Q: The target is 30S ribosomal protein S23: MRRKHHDLRLWQESMILVREIYEATEKFPRDEVYSLTNQMRRAAISVPSNIAEGAGRMGPKEFLQFLSIARGSLSELDTQIILAKDLGYLNDTRNIQNRIERIFSLFGGLMNSLKGKVAN

The starting minibinder is: SKEAEKIEKEAKKVKKEFDKRKAEGDDGEDTEKLKKKLEKIAKAALEYFAEHDSHEFFMLAVVILDPLADS

A: All structures and binding outcomes here are computed predictions, not measurements.

Q: The first mutant has H55D and M59K. Binder His55 hydrogen-bonds to the target's Ala55 and Arg57 backbone and touches its Met58, while binder Met59 rests on target Lys4 and Ala55. Does it gain or lose predicted affinity?

A: It loses predicted affinity, so the starting design remains the parent. No reliable pose emerges, but both new charges may be costly to bury.

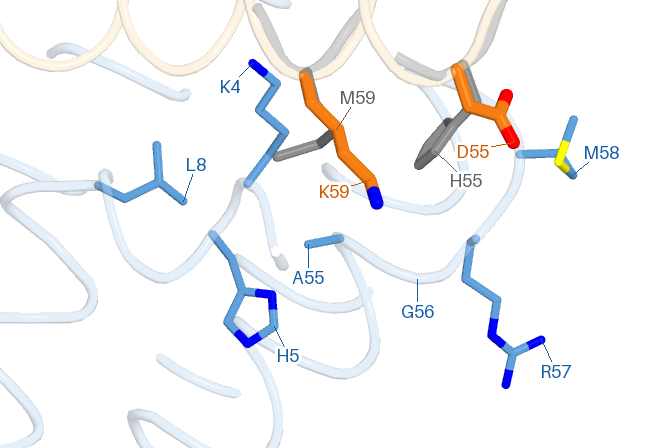
H55D and M59K overlaid on the parent's pose, with old side chains gray, new ones orange, and target residues including Lys4, Ala55 and Arg57 blue. Dashes in these pictures mark polar contacts in a single prediction; the text goes by what most predictions agree on, which may be fewer bonds.

Q: Binder Phe58 sits against target Pro60, Phe63 and Leu114, and binder Leu65 against target Ser113. Will F58M with L65N engage the target more strongly?

A: No, less strongly, by prediction. The placement is uncertain, though flexible methionine may fill that hydrophobic patch less well than a ring. L65N could also contribute.

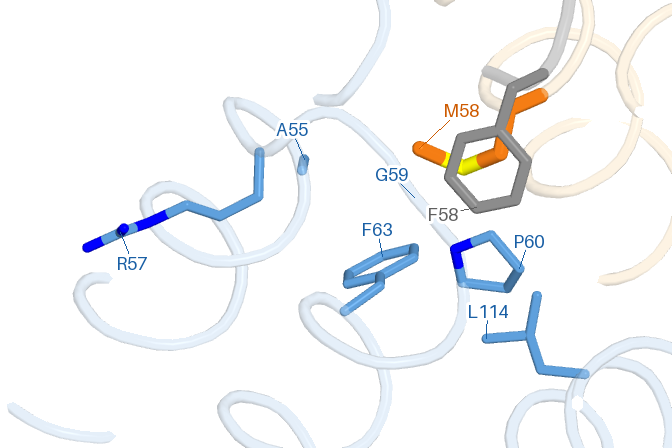
F58M near target Pro60, Phe63 and Leu114.

Q: F58Q replaces the same ring, and A69H replaces a binder alanine lying on target Gly109. Would they tighten or loosen the grip?

A: Loosen it, the prediction says, with no dependable pose. Glutamine is probably too polar for that patch, though its effect isn't separated from the histidine's.

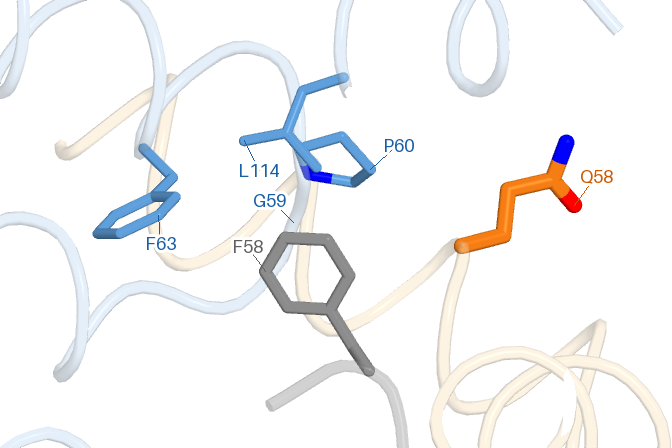
F58Q overlaid on the parent's pose, beside target Pro60, Phe63 and Leu114.

Q: Binder Val62 touches target Leu8, Phe63, Leu110 and Leu114. Binder Asp66 touches target Leu8 and Arg9 and hydrogen-bonds to the backbone of Arg9 and Leu10. Is the V62A, D66E mutant a stronger or weaker candidate?

A: Much stronger, as modelled, and it becomes the parent. Binder Glu66 keeps the aspartate's contacts and reaches target Leu110, while binder Ala62 retains real contact only with target Leu114. The binder's Met59 also gains target His5 and Phe63, and its Leu60 gains target Lys4. The longer acid may let the helix settle better while holding the same backbone, but neither mutation can be credited alone.

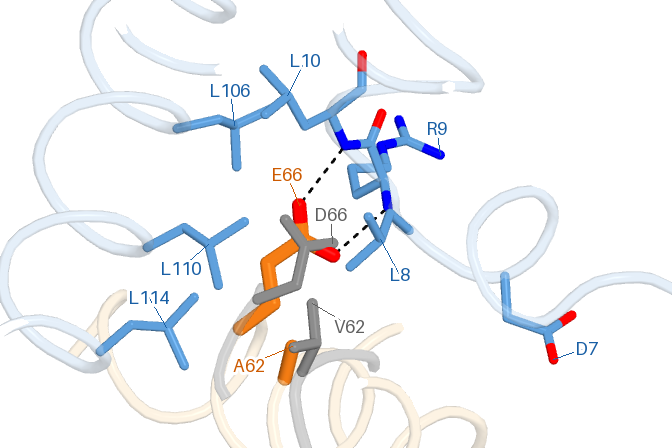
D66E and V62A with target Leu8, Arg9, Leu10, Leu110 and Leu114.

Q: In this parent, binder Glu56 forms a salt bridge with target Lys4, and binder Ala62 meets target Leu114. Do E56A and A62M gain or lose affinity?

A: They lose a great deal of predicted affinity. Binder Met62 reaches target Phe63, Leu110 and Leu114, but the salt bridge disappears, binder Leu60 leaves target Lys4, and binder Glu66 leaves target Leu110. The lost charge pair may matter, or methionine may nudge the helix out of place.

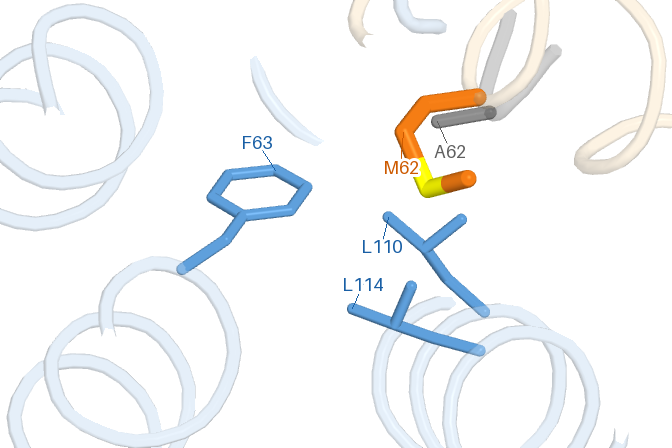
A62M among target Phe63, Leu110 and Leu114.

Q: Binder Leu60 touches target Lys4, and binder Val63 touches target Lys4, Asp7 and Leu8. Will L60E with V63G bind more strongly?

A: No, predicted binding is far weaker, and the pose is unresolved. Glycine removes the valine's packing surface and tends to destabilize helices, which may compound the loss of the leucine.

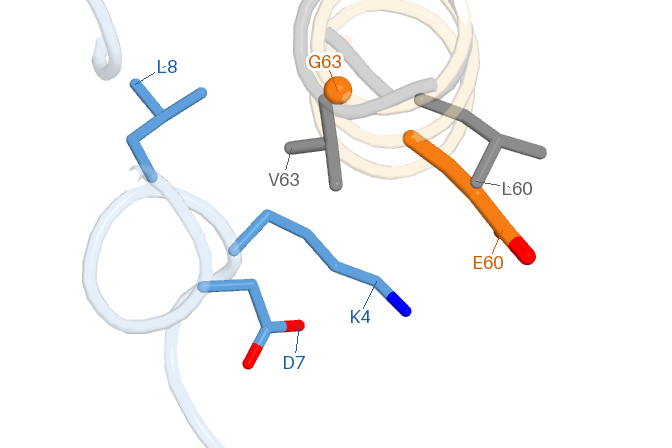
V63G and L60E beside target Lys4, Asp7 and Leu8.

Q: Next come E24A, F49Y and H55N. Binder Glu24 has no lasting target contact, binder Phe49 touches target Pro60, and binder His55 bonds to the target's Ala55 backbone while touching its Met58 and Gly59. Does the grip tighten or loosen?

A: The modelled grip tightens greatly, and all three mutations pass into the new parent. Binder Asn55 hydrogen-bonds to the backbone of target Ala55, Arg57 and Gly59, and binder Tyr49 and Phe58 both pick up target Gly59. Some packing on target Leu110, Leu114 and Lys117 is lost. A compact amide that both donates and accepts hydrogen bonds plausibly suits this loop, although H55N isn't tested alone.

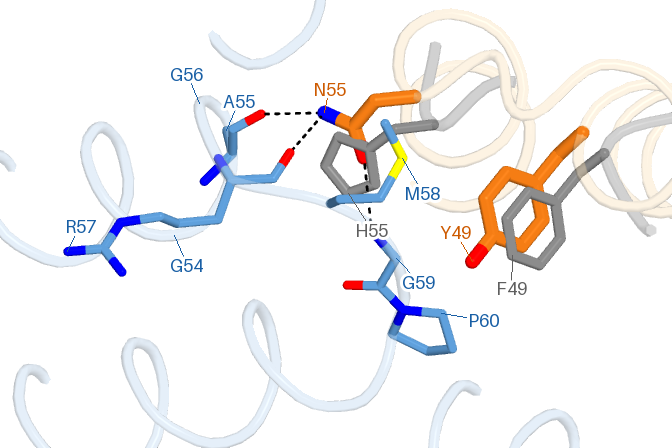
H55N and F49Y along the target stretch from Gly54 to Pro60.

Q: Binder Phe58 now covers target Gly59, Pro60, Phe63 and Leu114. Binder Met59 meets target Lys4, His5, Ala55 and Phe63, and binder Leu60 meets that lysine too. Do F58Q, M59N and L60Q make a stronger or weaker candidate?

A: A far weaker one in the predictions, with no convincing pose. Turning this hydrophobic run into polar amides probably strips out the center of the interface.

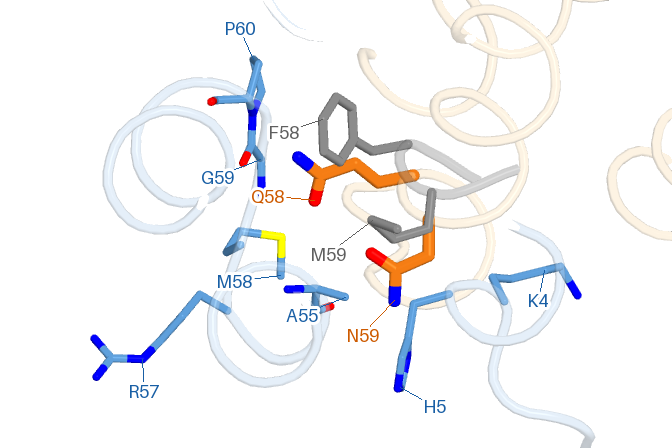
F58Q and M59N overlaid on the parent's pose, near target Lys4, His5, Ala55 and Pro60.

Q: M59F and L60E alter the same methionine and leucine, while L46A shortens a binder leucine touching target Lys117. Is affinity gained or lost?

A: Predicted affinity drops sharply. Without a trustworthy pose, contacts can't identify the cause, but a rigid ring may not fit where methionine bends.

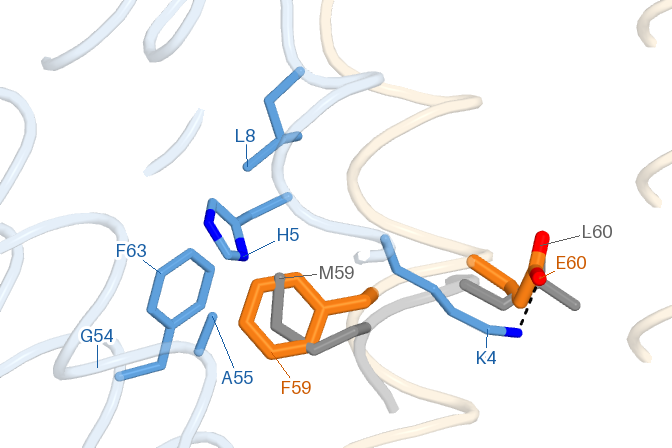
M59F and L60E near target Lys4, His5, Ala55 and Phe63.

Q: N55E replaces the binder asparagine bonded to the target loop, and F58I replaces the ring on the hydrophobic patch. Will this mutant engage more strongly?

A: No, far less strongly, as computed, and its position is unclear. Glutamate's side chain cannot donate hydrogen bonds as the amide does, and branched isoleucine probably covers less of the patch.

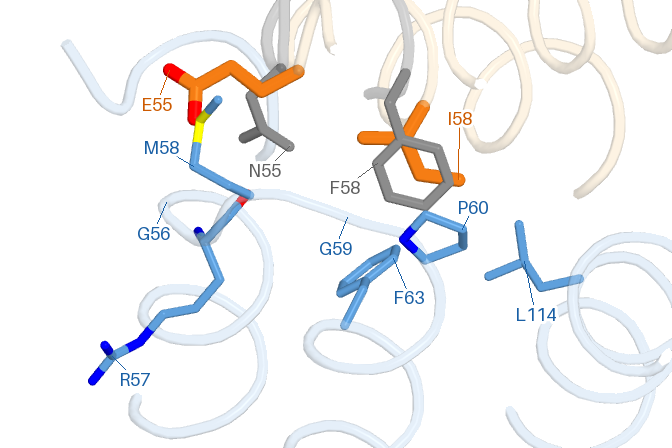
F58I and N55E with target Arg57, Gly59, Pro60 and Phe63.

Q: Binder Leu46 lies against target Lys117, and binder Leu65 only grazes target Ser113 and Lys117. Would L46E and L65Q tighten or loosen the hold?

A: They loosen the predicted hold greatly. Target Lys117 gains a salt bridge from binder Glu46 and a hydrogen bond from binder Gln65. However, binder Tyr49 leaves target Gly59 and Pro60, and binder Pro67 replaces Ala69 against target Gly109. The binder seems to shift, trading useful packing for polar contacts worth less.

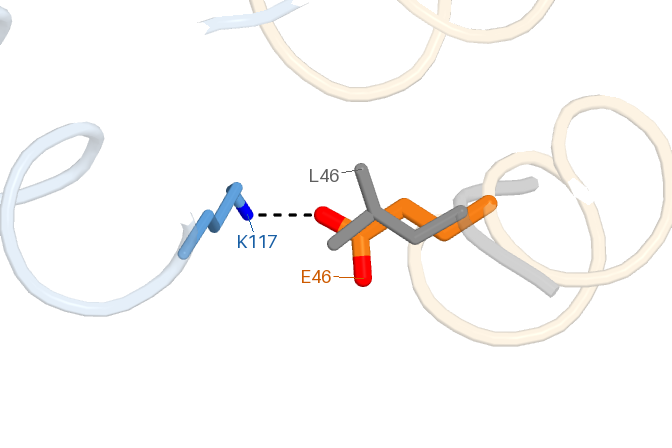
L46E beside target Lys117.

Q: Binder Asn55 and Glu66 both hydrogen-bond to target backbone, around Arg57 and Arg9 respectively. Is the N55L, E66F mutant a stronger or weaker candidate?

A: Far weaker, the prediction suggests, with no settled pose. Neither new side chain can make those bonds, so polar target backbone may be covered without a partner.

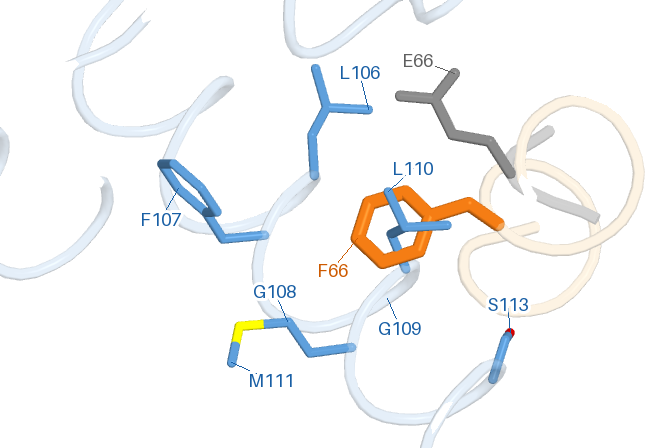
E66F overlaid on the parent's pose, near target Leu106, Gly109 and Leu110.

Q: Binder Glu56 now just brushes target Lys4, while binder Phe58 spans target Gly59, Pro60, Phe63 and Leu114. Do E56Y and F58L gain or lose affinity?

A: They lose heavily in computed affinity. Binder Leu58 keeps target Gly59 and Pro60 but misses Phe63 and Leu114, suggesting that reach matters as well as hydrophobicity. Binder Tyr56 settles on target Lys4 and may displace its other partners, since binder Glu8 loses its salt bridge there and binder Leu60 loses contact.

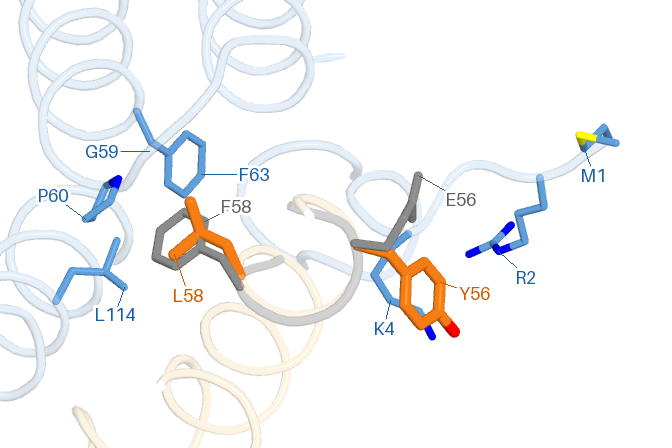
F58L and E56Y with target Lys4, Pro60, Phe63 and Leu114.

Q: Binder Thr31 makes no stable target contact, binder Tyr49 touches target Gly59 and Pro60, and binder Ala62 skims target Leu8, Phe63, Leu110 and Leu114. Will T31A, Y49F and A62V engage more strongly?

A: No, about as strongly by prediction, so the parent stays. Binder Phe49 keeps the tyrosine's contacts and adds target Met58, and binder Val62 packs where alanine only skims. The hydroxyl looks dispensable and either small residue acceptable, hinting that the earlier gains owe more to H55N and D66E.

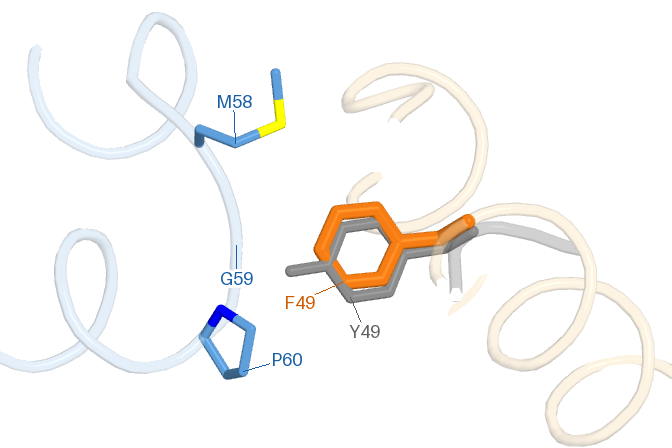
Y49F against target Met58, Gly59 and Pro60.

Q: Binder Leu60 and Val63 share target Lys4, with the valine also on target Asp7 and Leu8. Would L60Y and V63R tighten or loosen the grip?

A: They greatly loosen the expected grip, leaving no credible pose. Both residues may be too bulky here, and arginine could repel target Lys4 despite the nearby aspartate.

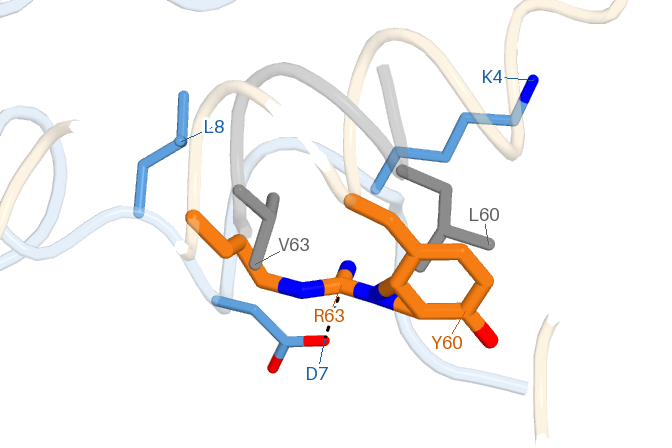
V63R and L60Y near target Lys4, Asp7 and Leu8.

Q: With binder Leu60 on target Lys4 and binder Ala69 on target Gly109, do L60E and A69H make a stronger or weaker candidate?

A: A weaker one, as predicted. Both contacts persist, binder Glu60 adds a salt bridge to target Lys4, and binder His69 hydrogen-bonds to target Ser113. But binder Glu8 loses its own bridge to that lysine, so one charge pair may merely replace another. The contacts don't fully explain the decline.

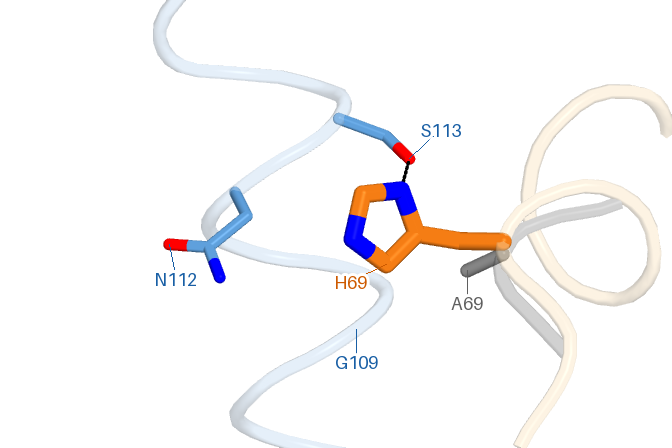
A69H beside target Gly109, Asn112 and Ser113.

Q: Binder Asp53, in a loop, hardly reaches target Met58. Binder Met59 sits among target Lys4, His5, Ala55 and Phe63, and binder Ala69 on target Gly109. Do D53N, M59E and A69D gain or lose affinity?

A: They lose much of the predicted affinity, and no clear pose appears. Placing acids at these nonpolar contacts probably costs more in lost hydration than it returns.

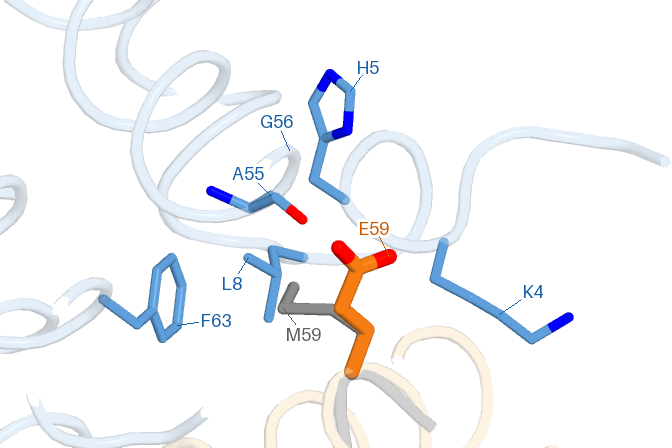
M59E overlaid on the parent's pose, among target Lys4, His5, Ala55 and Phe63.

Q: D53Y and L65F enlarge binder residues in faint contact with target Met58 and with target Ser113 and Lys117. E66D shortens the acid bonded to the target's Arg9 and Leu10 backbone. Will this engage more strongly?

A: No, far less strongly in the model, with no reliable placement. Aspartate makes those bonds in the starting design, so it isn't ruled out. Its shorter reach may suit this parent less, or the new rings may interfere.

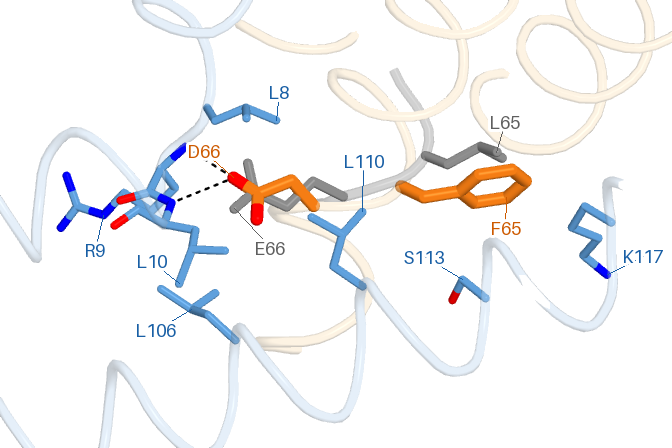
E66D and L65F with target Arg9, Leu10, Ser113 and Lys117.

Q: Which design is best overall?

A: The parent carrying E24A, F49Y, H55N, V62A and D66E, which is predicted to bind far better than the start and has a confidently modelled interface.

Its sequence is: SKEAEKIEKEAKKVKKEFDKRKAAGDDGEDTEKLKKKLEKIAKAALEYYAEHDSNEFFMLAAVILEPLADS

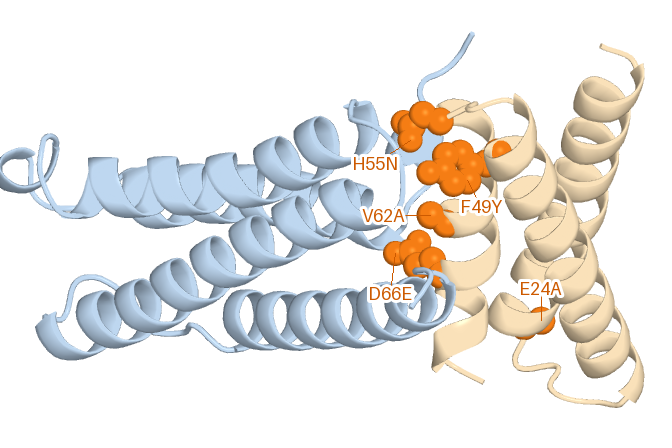
The final complex, with the target pale blue, the binder pale orange, and side chains that differ from the start as orange spheres.

Q: What does this target want from a binder?

A: The predictions favor a helix with a hydrophobic center flanked by side chains that hydrogen-bond to target backbone. Binder Asn55 holds target Ala55, Arg57 and Gly59, and binder Glu66 holds target Arg9 and Leu10. Between them, the favored binder residues are aromatic Phe58 for the patch around target Phe63, flexible Met59, aliphatic Leu60 and Val63, and alanine or valine at 62.

Around the edge, they favor tyrosine or phenylalanine at binder position 49 against target Pro60, with binder Leu46 on target Lys117, binder Ala69 on target Gly109, and binder Glu8 paired with target Lys4.

Because the mutations come in groups, these preferences are inferences. The predictions argue against replacing binder Phe58, putting charge at 55 or 59, removing the backbone-binding groups, or adding bulk at 62 and 63. They also disfavor new salt bridges that come at the expense of existing contacts.